Side-chain replacements in a minibinder against the zinc-dependent sulfurtransferase SufU

Target, SufU from the Terrabacteria group: MSELEDLYREVILDHSRRPIGRGDVSGAAVTHHELNPSCGDEITVGLSVDGDRIAGITWEGQGCSISMASASVMTSLLDGMPRPEAQALIEEFRTMLRSRGGGAEPSEELGDAAAFQGVARYVMRVKCAMLAWVALEACLLQTEA

Starting binder, 65 residues: QSDFERAARAIRRDEEIMRDLLPLYRKLKRELRRDPGNPALRQAIKRLRSKLVFLAARIEAARAQ

Predicted complex (target, then binder):
């Protein structure tokens, strides 16, 4: 077991034990629900914006530690970010997970989200790690309509 | 070839940086246990972990090429 795997596990554990943004989404300006039909993991993301900037992210749901930790990391990374930057990071995260780390070099802006590159190799599917990010992306699109 | 050589140099550089930063990260985590309410220390640990995670992911991406 490498020190790299230990770092990835620390990210997952920290975010599983103290999830950032987990709470009641009913106060958000828009919400969107996603379900992973393969395992039954589900999450609802709530989003508030202020102009072209994310003003708040909340989420609630049930699922495996990967799905929940990913939602927490997403919130920590993207909350407060300009909308175009958030959309670009969502796409970068998706690309990283689909390539399982074999594609383009990850940007430093992914921060702790890069930890999911290592975890996705074992048993978890890309869909589990992406669940919250897909929901947030849908929320962002709603705010543009 | 050129891509192989570039990847190998990038990996070595990143591994050297991680080797220098990991002891600092572990030291700061020990310090936080003694001062758990210190916000500057929490922020420093968060930034350092994000950097280390990024380096780890970049090494893995380069090795997969």
């Amino acid at each position: 077991m490498s020190e790299l795997e230990d770092l990835y596990r620390e990210v997952i554990l920290d975010h599983s034990r103290r999830p950032i943004g987990r709470g009641d989404v009913s106060g958000a300006a828009v919400t969107h629900h996603e379900l992973n039909p393969s395992c039954g993991d589900e999450i609802t993301v709530g989003l508030s914006v202020d102009g072209d900037r994310i003003a708040g992210i909340t989420w609630e749901g049930q699922g495996c530690s990967i799905s929940m930790a990913s939602a927490s990391v997403m919130t920590s990374l993207l909350d407060g970010m300009p909308r175009p930057e958030a959309q670009a990071l969502i796409e970068e995260f998706r690309t990283m997970l689909r390539s399982r780390g074999g594609g383009a070099e990850p940007s430093e802006e992914l921060g702790d989200a890069a930890a999911f590159q290592g975890v996705a190799r074992y048993v978890m599917r890309v869909k589990c790690a992406m669940l919250a990010w897909v929901a947030l992306e849908a929320c962002l699109l709603q705010t543009e309509a | 070839q050129s891509d192989f050589e570039r990847a190998a140099r990038a990996i070595r550089r990143d591994e050297e940086i991680m080797r220098d930063l990991l002891p600092l990260y572990r030291k700061l985590k020990r310090e936080l246990r003694r001062d758990p309410g210190n916000p500057a220390l929490r922020q420093a640990i968060k930034r350092l972990r994000s950097k280390l995670v990024f380096l780890a992911a970049r090494i893995e991406a380069a090795r997969a090429q």

The site joins two stretches of SufU. An N-terminal helix presents L4, L7, Y8 and V11 among the acidic E3, E10 and D14, while a stretch of loop and helix around G102 to Q117 adds E105, E108 and D112. Helix 1 of the binder lies along the first stretch, and helix 2 reaches both.

All structures here are computed, as is every judgment that binding rises, falls or holds; nothing is measured. Each variant is made from the best design so far, called the baseline, and replacements always refer to binder residues.

1. K29Y, K51D and A57S enter together. In the starting binder, K29 and K51 form salt bridges with target E10 and E108, respectively, and the A57 backbone hydrogen-bonds to target Y8 and Q117. The set is predicted to make a far looser binder than the baseline, which stays unchanged. The variant has no reliable pose from which to read contacts. Removing positive charges and adding a carboxylate beside an acidic surface is a plausible cause, but the replacements cannot be judged separately.

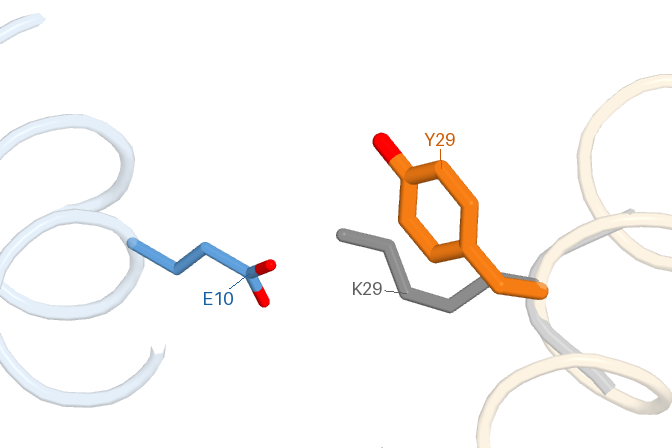
K29Y near target E10, with the variant laid onto the earlier design's pose, the old side chain gray, the new one orange and the target residue blue. In every panel, a dashed line is a polar contact in that particular model; only those that persist from model to model count as bonds in the text.

2. M18F replaces a helix 1 methionine that rests against target L4. Predicted binding rises, and M18F joins the baseline. The ring now covers target E3, L4 and L7. Elsewhere, binder K29, A57 and I59 gain contacts with target D14, P106 and L4, respectively, while binder L52, A57 and E60 lose theirs with target L7, Q117 and R121. A broad, rigid ring probably buries the target's leucines better than a flexible methionine does.

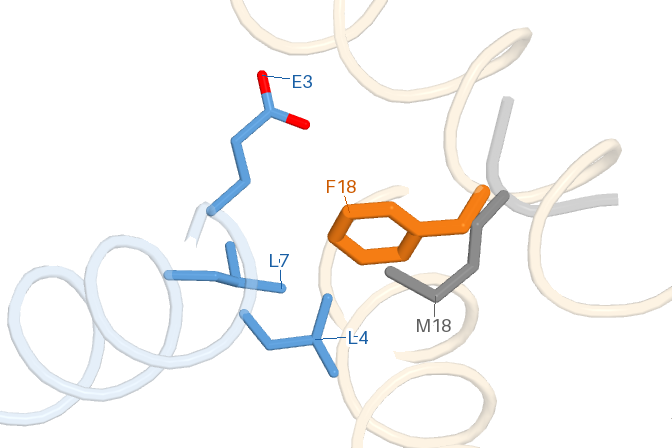
M18F with target E3, L4 and L7.

3. R58K changes a helix 2 arginine that lies against target E105 and forms a salt bridge with it. The computed result is a probable no-op for affinity, so the baseline keeps R58. Lysine still touches E105, though without the bridge. A long, positive side chain seems sufficient, even when that particular pairing is absent.

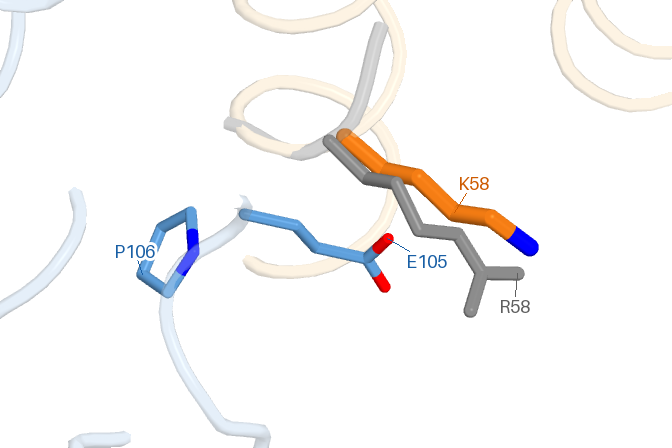
R58K with target E105 and P106.

4. R26E reverses the charge of a helix 1 residue that, in the baseline, pairs with target E10. Modelling places the variant below the baseline, and it is set aside. The new glutamate sits close to E10, and the salt bridges from binder K29 to target D14 and binder R58 to target E105 disappear. Trading attraction for repulsion likely contributes in this background, as may those indirect losses.

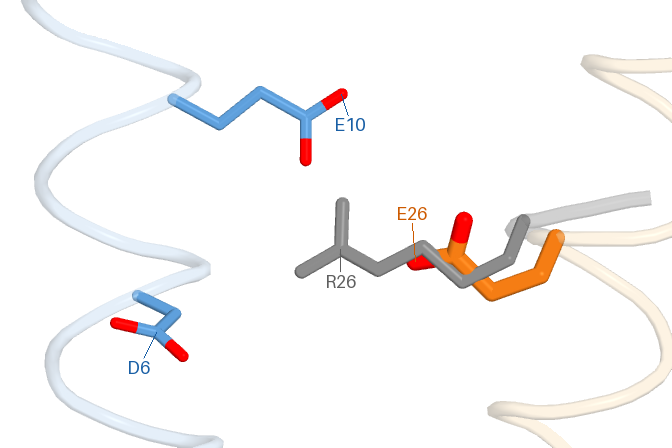
R26E with target D6 and E10.

5. V53A trims a helix 2 valine nestled among target L7, D112, A114 and A115. The prediction flags it as far looser than the baseline, so valine stays. No dependable bound arrangement emerges. The valine's methyl groups probably fill the space where the two stretches of the site meet, and alanine would leave a cavity there.

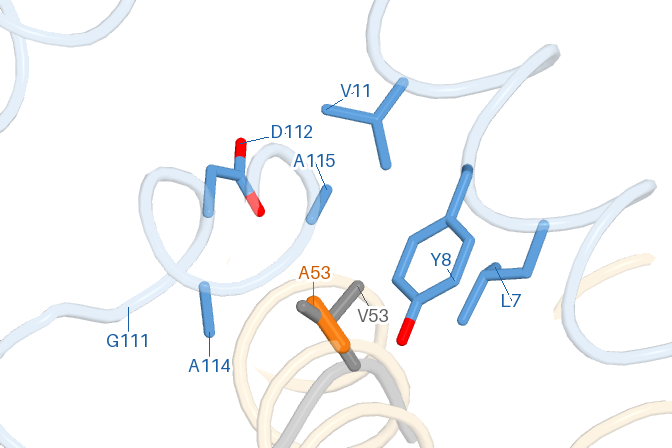
V53A with target L7, Y8, V11, G111, D112, A114 and A115.

6. F54K replaces a helix 2 ring lying on target S107 and E108. This is expected to make the binder looser than the baseline, and it is not kept. Lysine touches E108 but forms no salt bridge and leaves S107. Binder Y25 also shifts from target E10 to D14, and binder R49 loses its bridge to D14. Despite the nearby acid, the position appears to need a flat surface more than a positive charge.

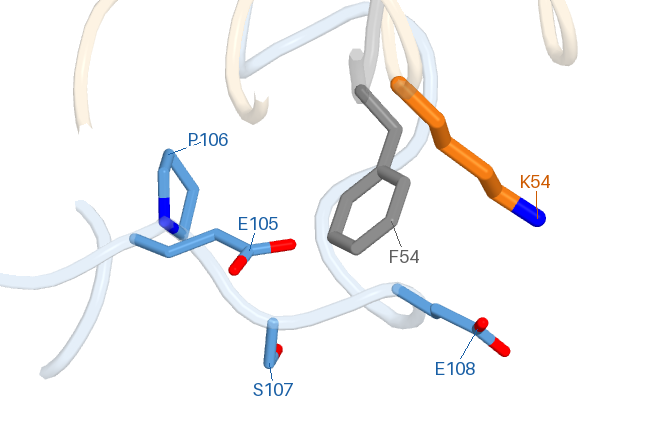
F54K with target E105, P106, S107 and E108.

7. R42M alters a helix 2 arginine with no lasting contact to the target. Modelled binding stays level, and the baseline is unchanged. Methionine does not engage the target either, which suggests that the position lies outside the working interface.

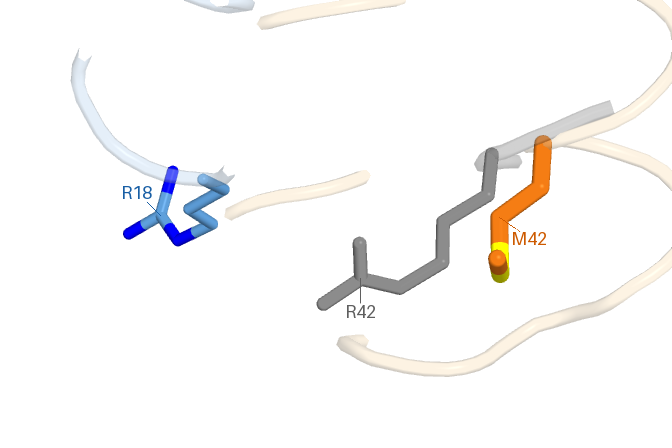
R42M with target R18.

8. R58Y puts a ring in place of the arginine that leans on target E105 and pairs with its charge. The prediction is a large affinity loss, and R58 remains. The variant cannot be placed on the target with confidence, so its contacts are unknown. Given that lysine is tolerated, tyrosine may lack the flexibility or the positive charge that suits this loop.

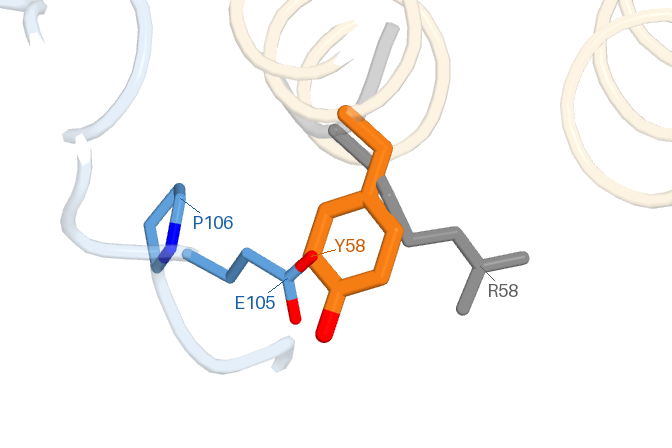
R58Y with target E105 and P106.

9. E60D shortens a helix 2 glutamate that touches target L4 and Y8 and hydrogen-bonds to Y8. The calculation places it above the baseline, and E60D is carried forward. Aspartate preserves both the bond and the packing with Y8, leaves L4, and comes near the like charge of target E5. The shorter chain may hold the bond with less loss of freedom, but the contacts alone do not explain the gain.

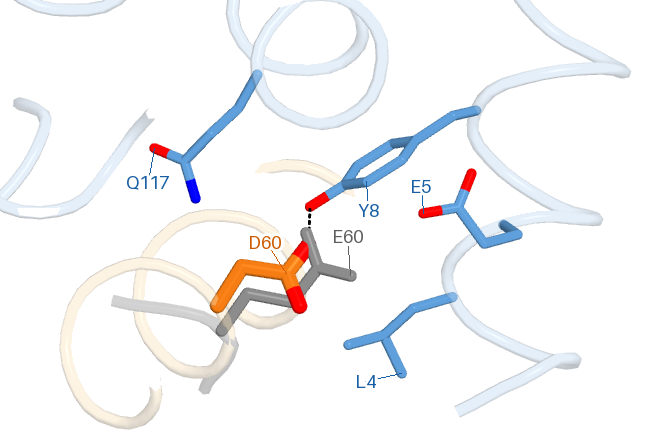
E60D with target L4, E5, Y8 and Q117.

10. R26E, A44K and R58K are combined. Binder R26 bridges to target E10, binder A44 makes no regular contact, and binder R58 rests on target E105. The set is predicted to be indistinguishable from the baseline and is not adopted. Binder E26 again faces target E10, K44 stays free, and K58 forms a salt bridge with target E105. That bridge or the added positive charge might offset the repulsion, although the baseline has also changed since variant 4.

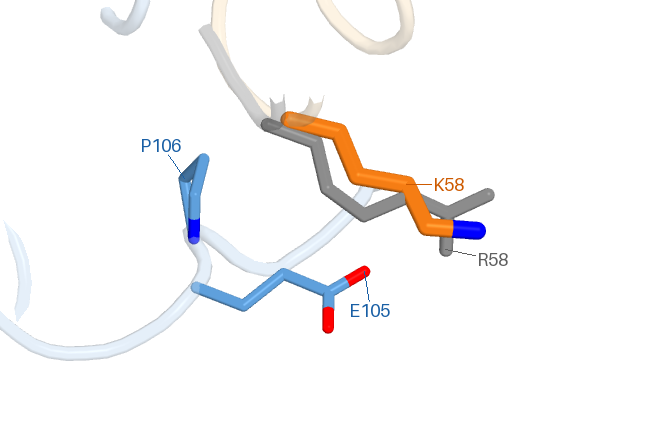
R58K with target E105 and P106.

11. F18Y, R26Y and A56I all face the target's N-terminal helix. Binder F18 covers target E3, L4 and L7, R26 pairs with target E10, and A56 sits against target L4 and Y8, its backbone bonding to Y8. Together the replacements are predicted to make a much looser binder, and none is kept. Binder Y18 touches only target L4, Y26 just grazes target L7 and E10, and I56 reaches target L7 but loses the backbone bond. Binder L22, A57 and I59 lose contacts too. Extra bulk may push the helices apart, though no single cause is isolated.

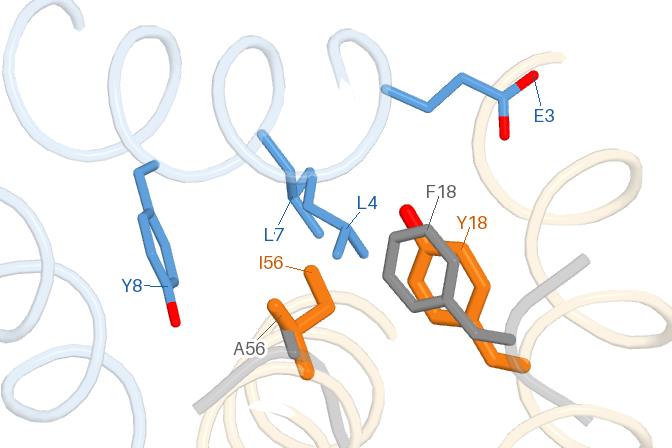
A56I and F18Y with target E3, L4, L7 and Y8.

12. D60A removes the carboxylate that hydrogen-bonds to target Y8 and lies near target E5. Computed binding drops sharply, so D60 stays. Alanine only skims target L4, Y8 and Q117. The bond and packing with Y8 appear to be worth much more than any relief from repulsion by E5.

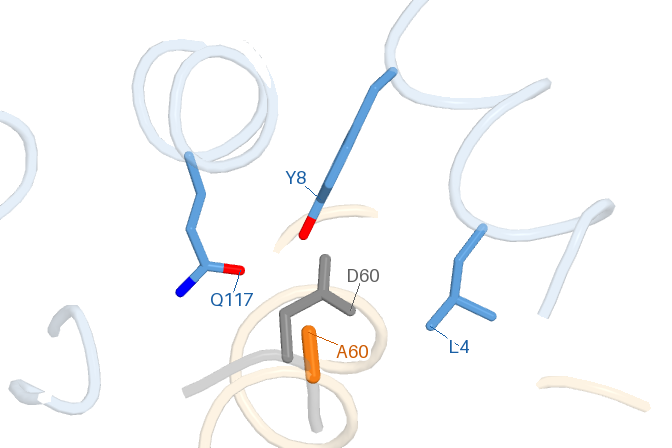
D60A with target L4, Y8 and Q117.

13. Y25Q replaces a helix 1 tyrosine that lies against target E10 and hydrogen-bonds to it. It is flagged as a predicted affinity loss, and the baseline keeps tyrosine. Glutamine holds no persistent contact with the target. Although it can form hydrogen bonds, it probably lacks the reach and broad face of the ring.

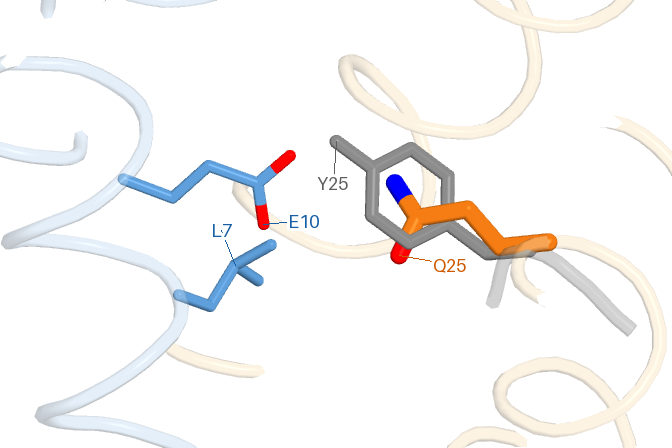
Y25Q with target L7 and E10.

14. F54Y adds a hydroxyl to the ring resting on target S107 and E108. Modelling puts it level with the baseline, which stays as it is. Tyrosine touches the same residues, suggesting that the ring does the work and the hydroxyl is simply accommodated.

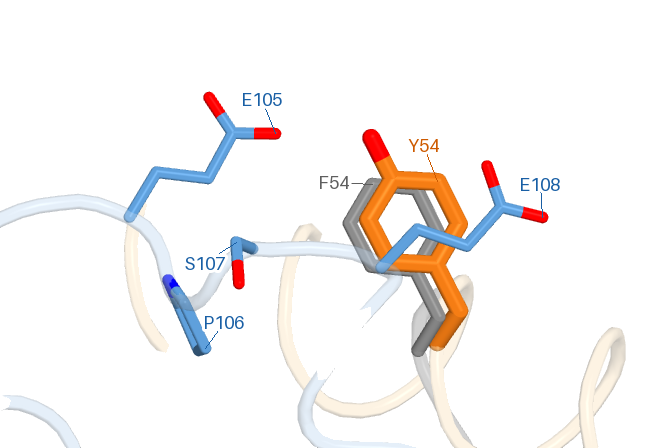
F54Y with target E105, P106, S107 and E108.

15. D3A, F54Y and A62L enter together. Binder D3 and A62 have no stable partners on the target, while F54 lies on target S107 and E108. The prediction flags the set as tighter than the baseline, and all three are carried forward. Binder Y54 adds target P106 to its contacts, and L62 reaches target E105. Binder R58 and A64 also settle against target P106 and G102, respectively. Fuller coverage of the loop is the likely benefit. F54Y alone is neutral, so the gain seems to need at least one companion, but neither is tested separately.

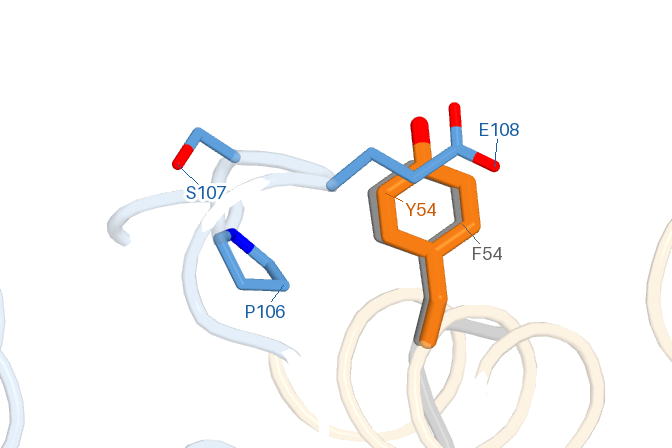
F54Y with target P106, S107 and E108.

16. R26V, R49N and L62F span both helices. Binder R26 pairs with target E10, R49 lies on target V11 while bridging to target D14 and D112, and L62 touches target E105. The combination is expected to make the binder far looser than the baseline and is set aside. Binder V26 and F62 make no lasting contact, and N49 has only a hydrogen bond to target D112. Binder Y25 also releases target E10. The lost salt bridges are a likely cause, though poorer loop packing may share in it.

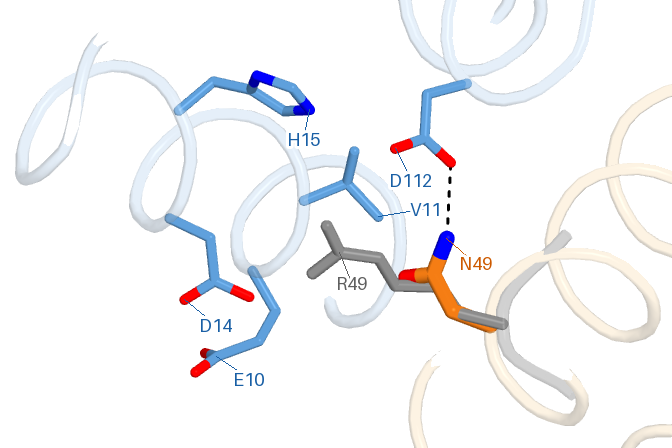
R49N with target E10, V11, D14, H15 and D112.

17. R42M is applied to the current baseline, where the arginine still has no consistent target partner. Predicted binding holds level, and the replacement is not kept. Methionine again stays clear of the target. Binder R58 loses its contact with target P106, apparently at little cost.

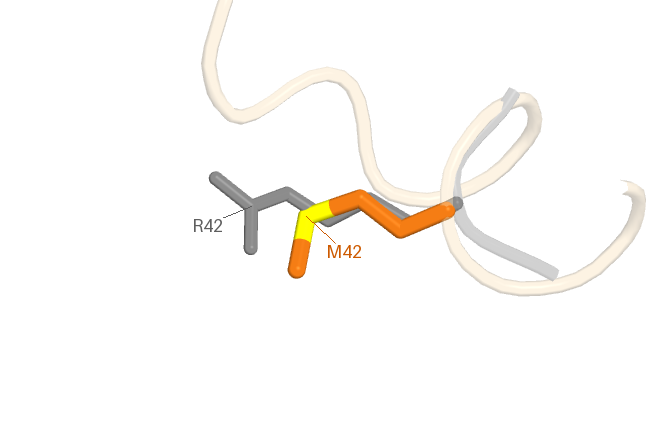
R42M, with no target residue close enough to be drawn.

18. A7R, Y25F and K27Q all fall in helix 1. Of the old residues, only Y25 engages the target, through packing and a hydrogen bond to target E10. The computed result is little or no change in affinity, so the baseline stands. Binder F25 still lies on target E10 without the bond, R7 and Q27 remain unengaged, and K29 loses its bridge to target D14. Read alongside Y25Q, this suggests that the ring matters more than its hydroxyl, although the other replacements could mask a cost.

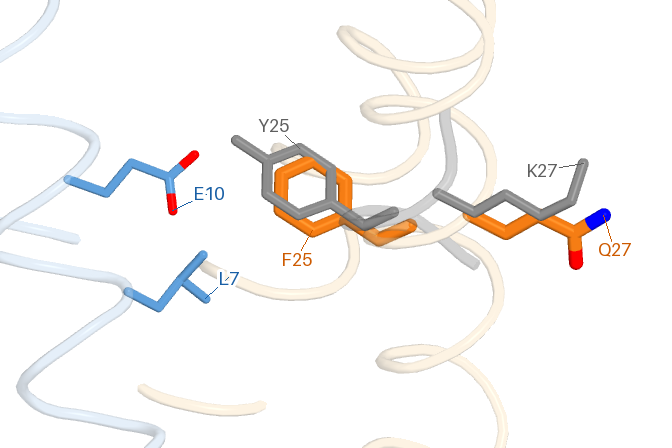
Y25F and K27Q with target L7 and E10.

19. R58N replaces the arginine, now lying along target E105 and P106, with a short neutral amide. The calculation places it far below the baseline, and R58 is retained. Asparagine touches only E105, while binder Y54 loses target P106 and binder A64 loses target G102. As the lysine and tyrosine variants also suggest, a long, flexible, positive side chain probably helps seat helix 2 on this loop.

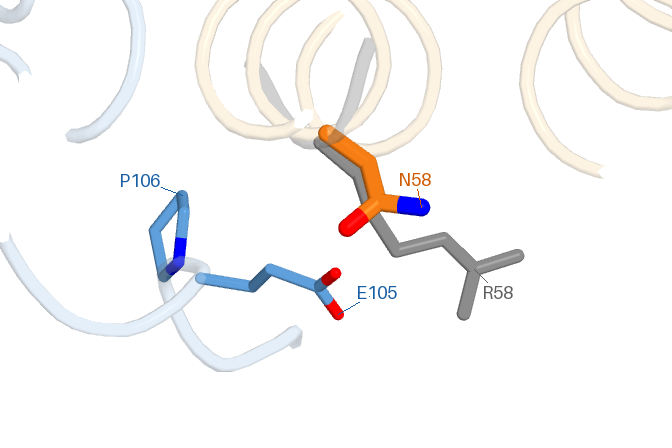
R58N with target E105 and P106.

The best design overall is variant 15, which carries D3A, M18F, F54Y, E60D and A62L. It is predicted to bind far better than the starting design, and its interface is modelled with confidence.

Final binder: QSAFERAARAIRRDEEIFRDLLPLYRKLKRELRRDPGNPALRQAIKRLRSKLVYLAARIDALRAQ

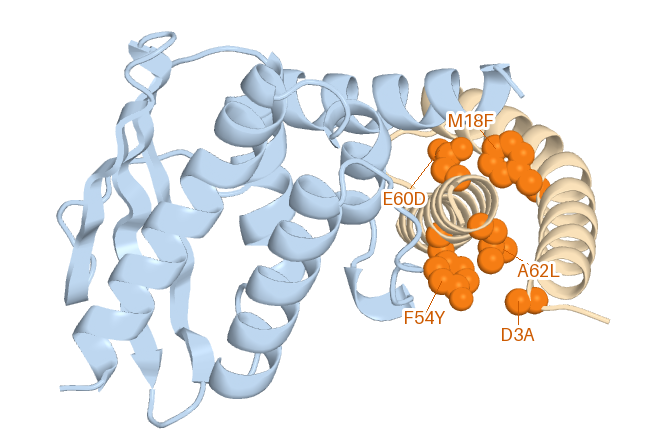
The final complex, with the target pale blue, the binder pale orange and the side chains that differ from the start as orange spheres.

For this target, the predictions favor a close-fitting hydrophobic center. Phenylalanine at binder position 18 covers target L4 and L7, and valine at 53 fits between target L7, A114 and A115. Beside them, the backbones of binder A56 and A57 bond to target Y8. Position 60 favors a hydrogen-bond acceptor for the same tyrosine, with aspartate ahead of glutamate.

Around that center, they favor positive charges and aromatic rings in specific places. Binder R26, K29 and R49 meet the acidic patch of target E10, D14 and D112, though only R26 is tested alone. Position 58 suits arginine or lysine, and positions 25 and 54 suit tyrosine or phenylalanine. Leucine at 62 extends contact along the target loop as part of a favorable combination.

The predictions argue against alanine at 53 or 60, giving up the ring at 25 or 54, and tyrosine or asparagine at 58. An acid at 26 is unfavorable alone, though tolerated in one combination. Added bulk at 18 and 56 and the removal of several salt bridges at once also look risky, on evidence from combined replacements only.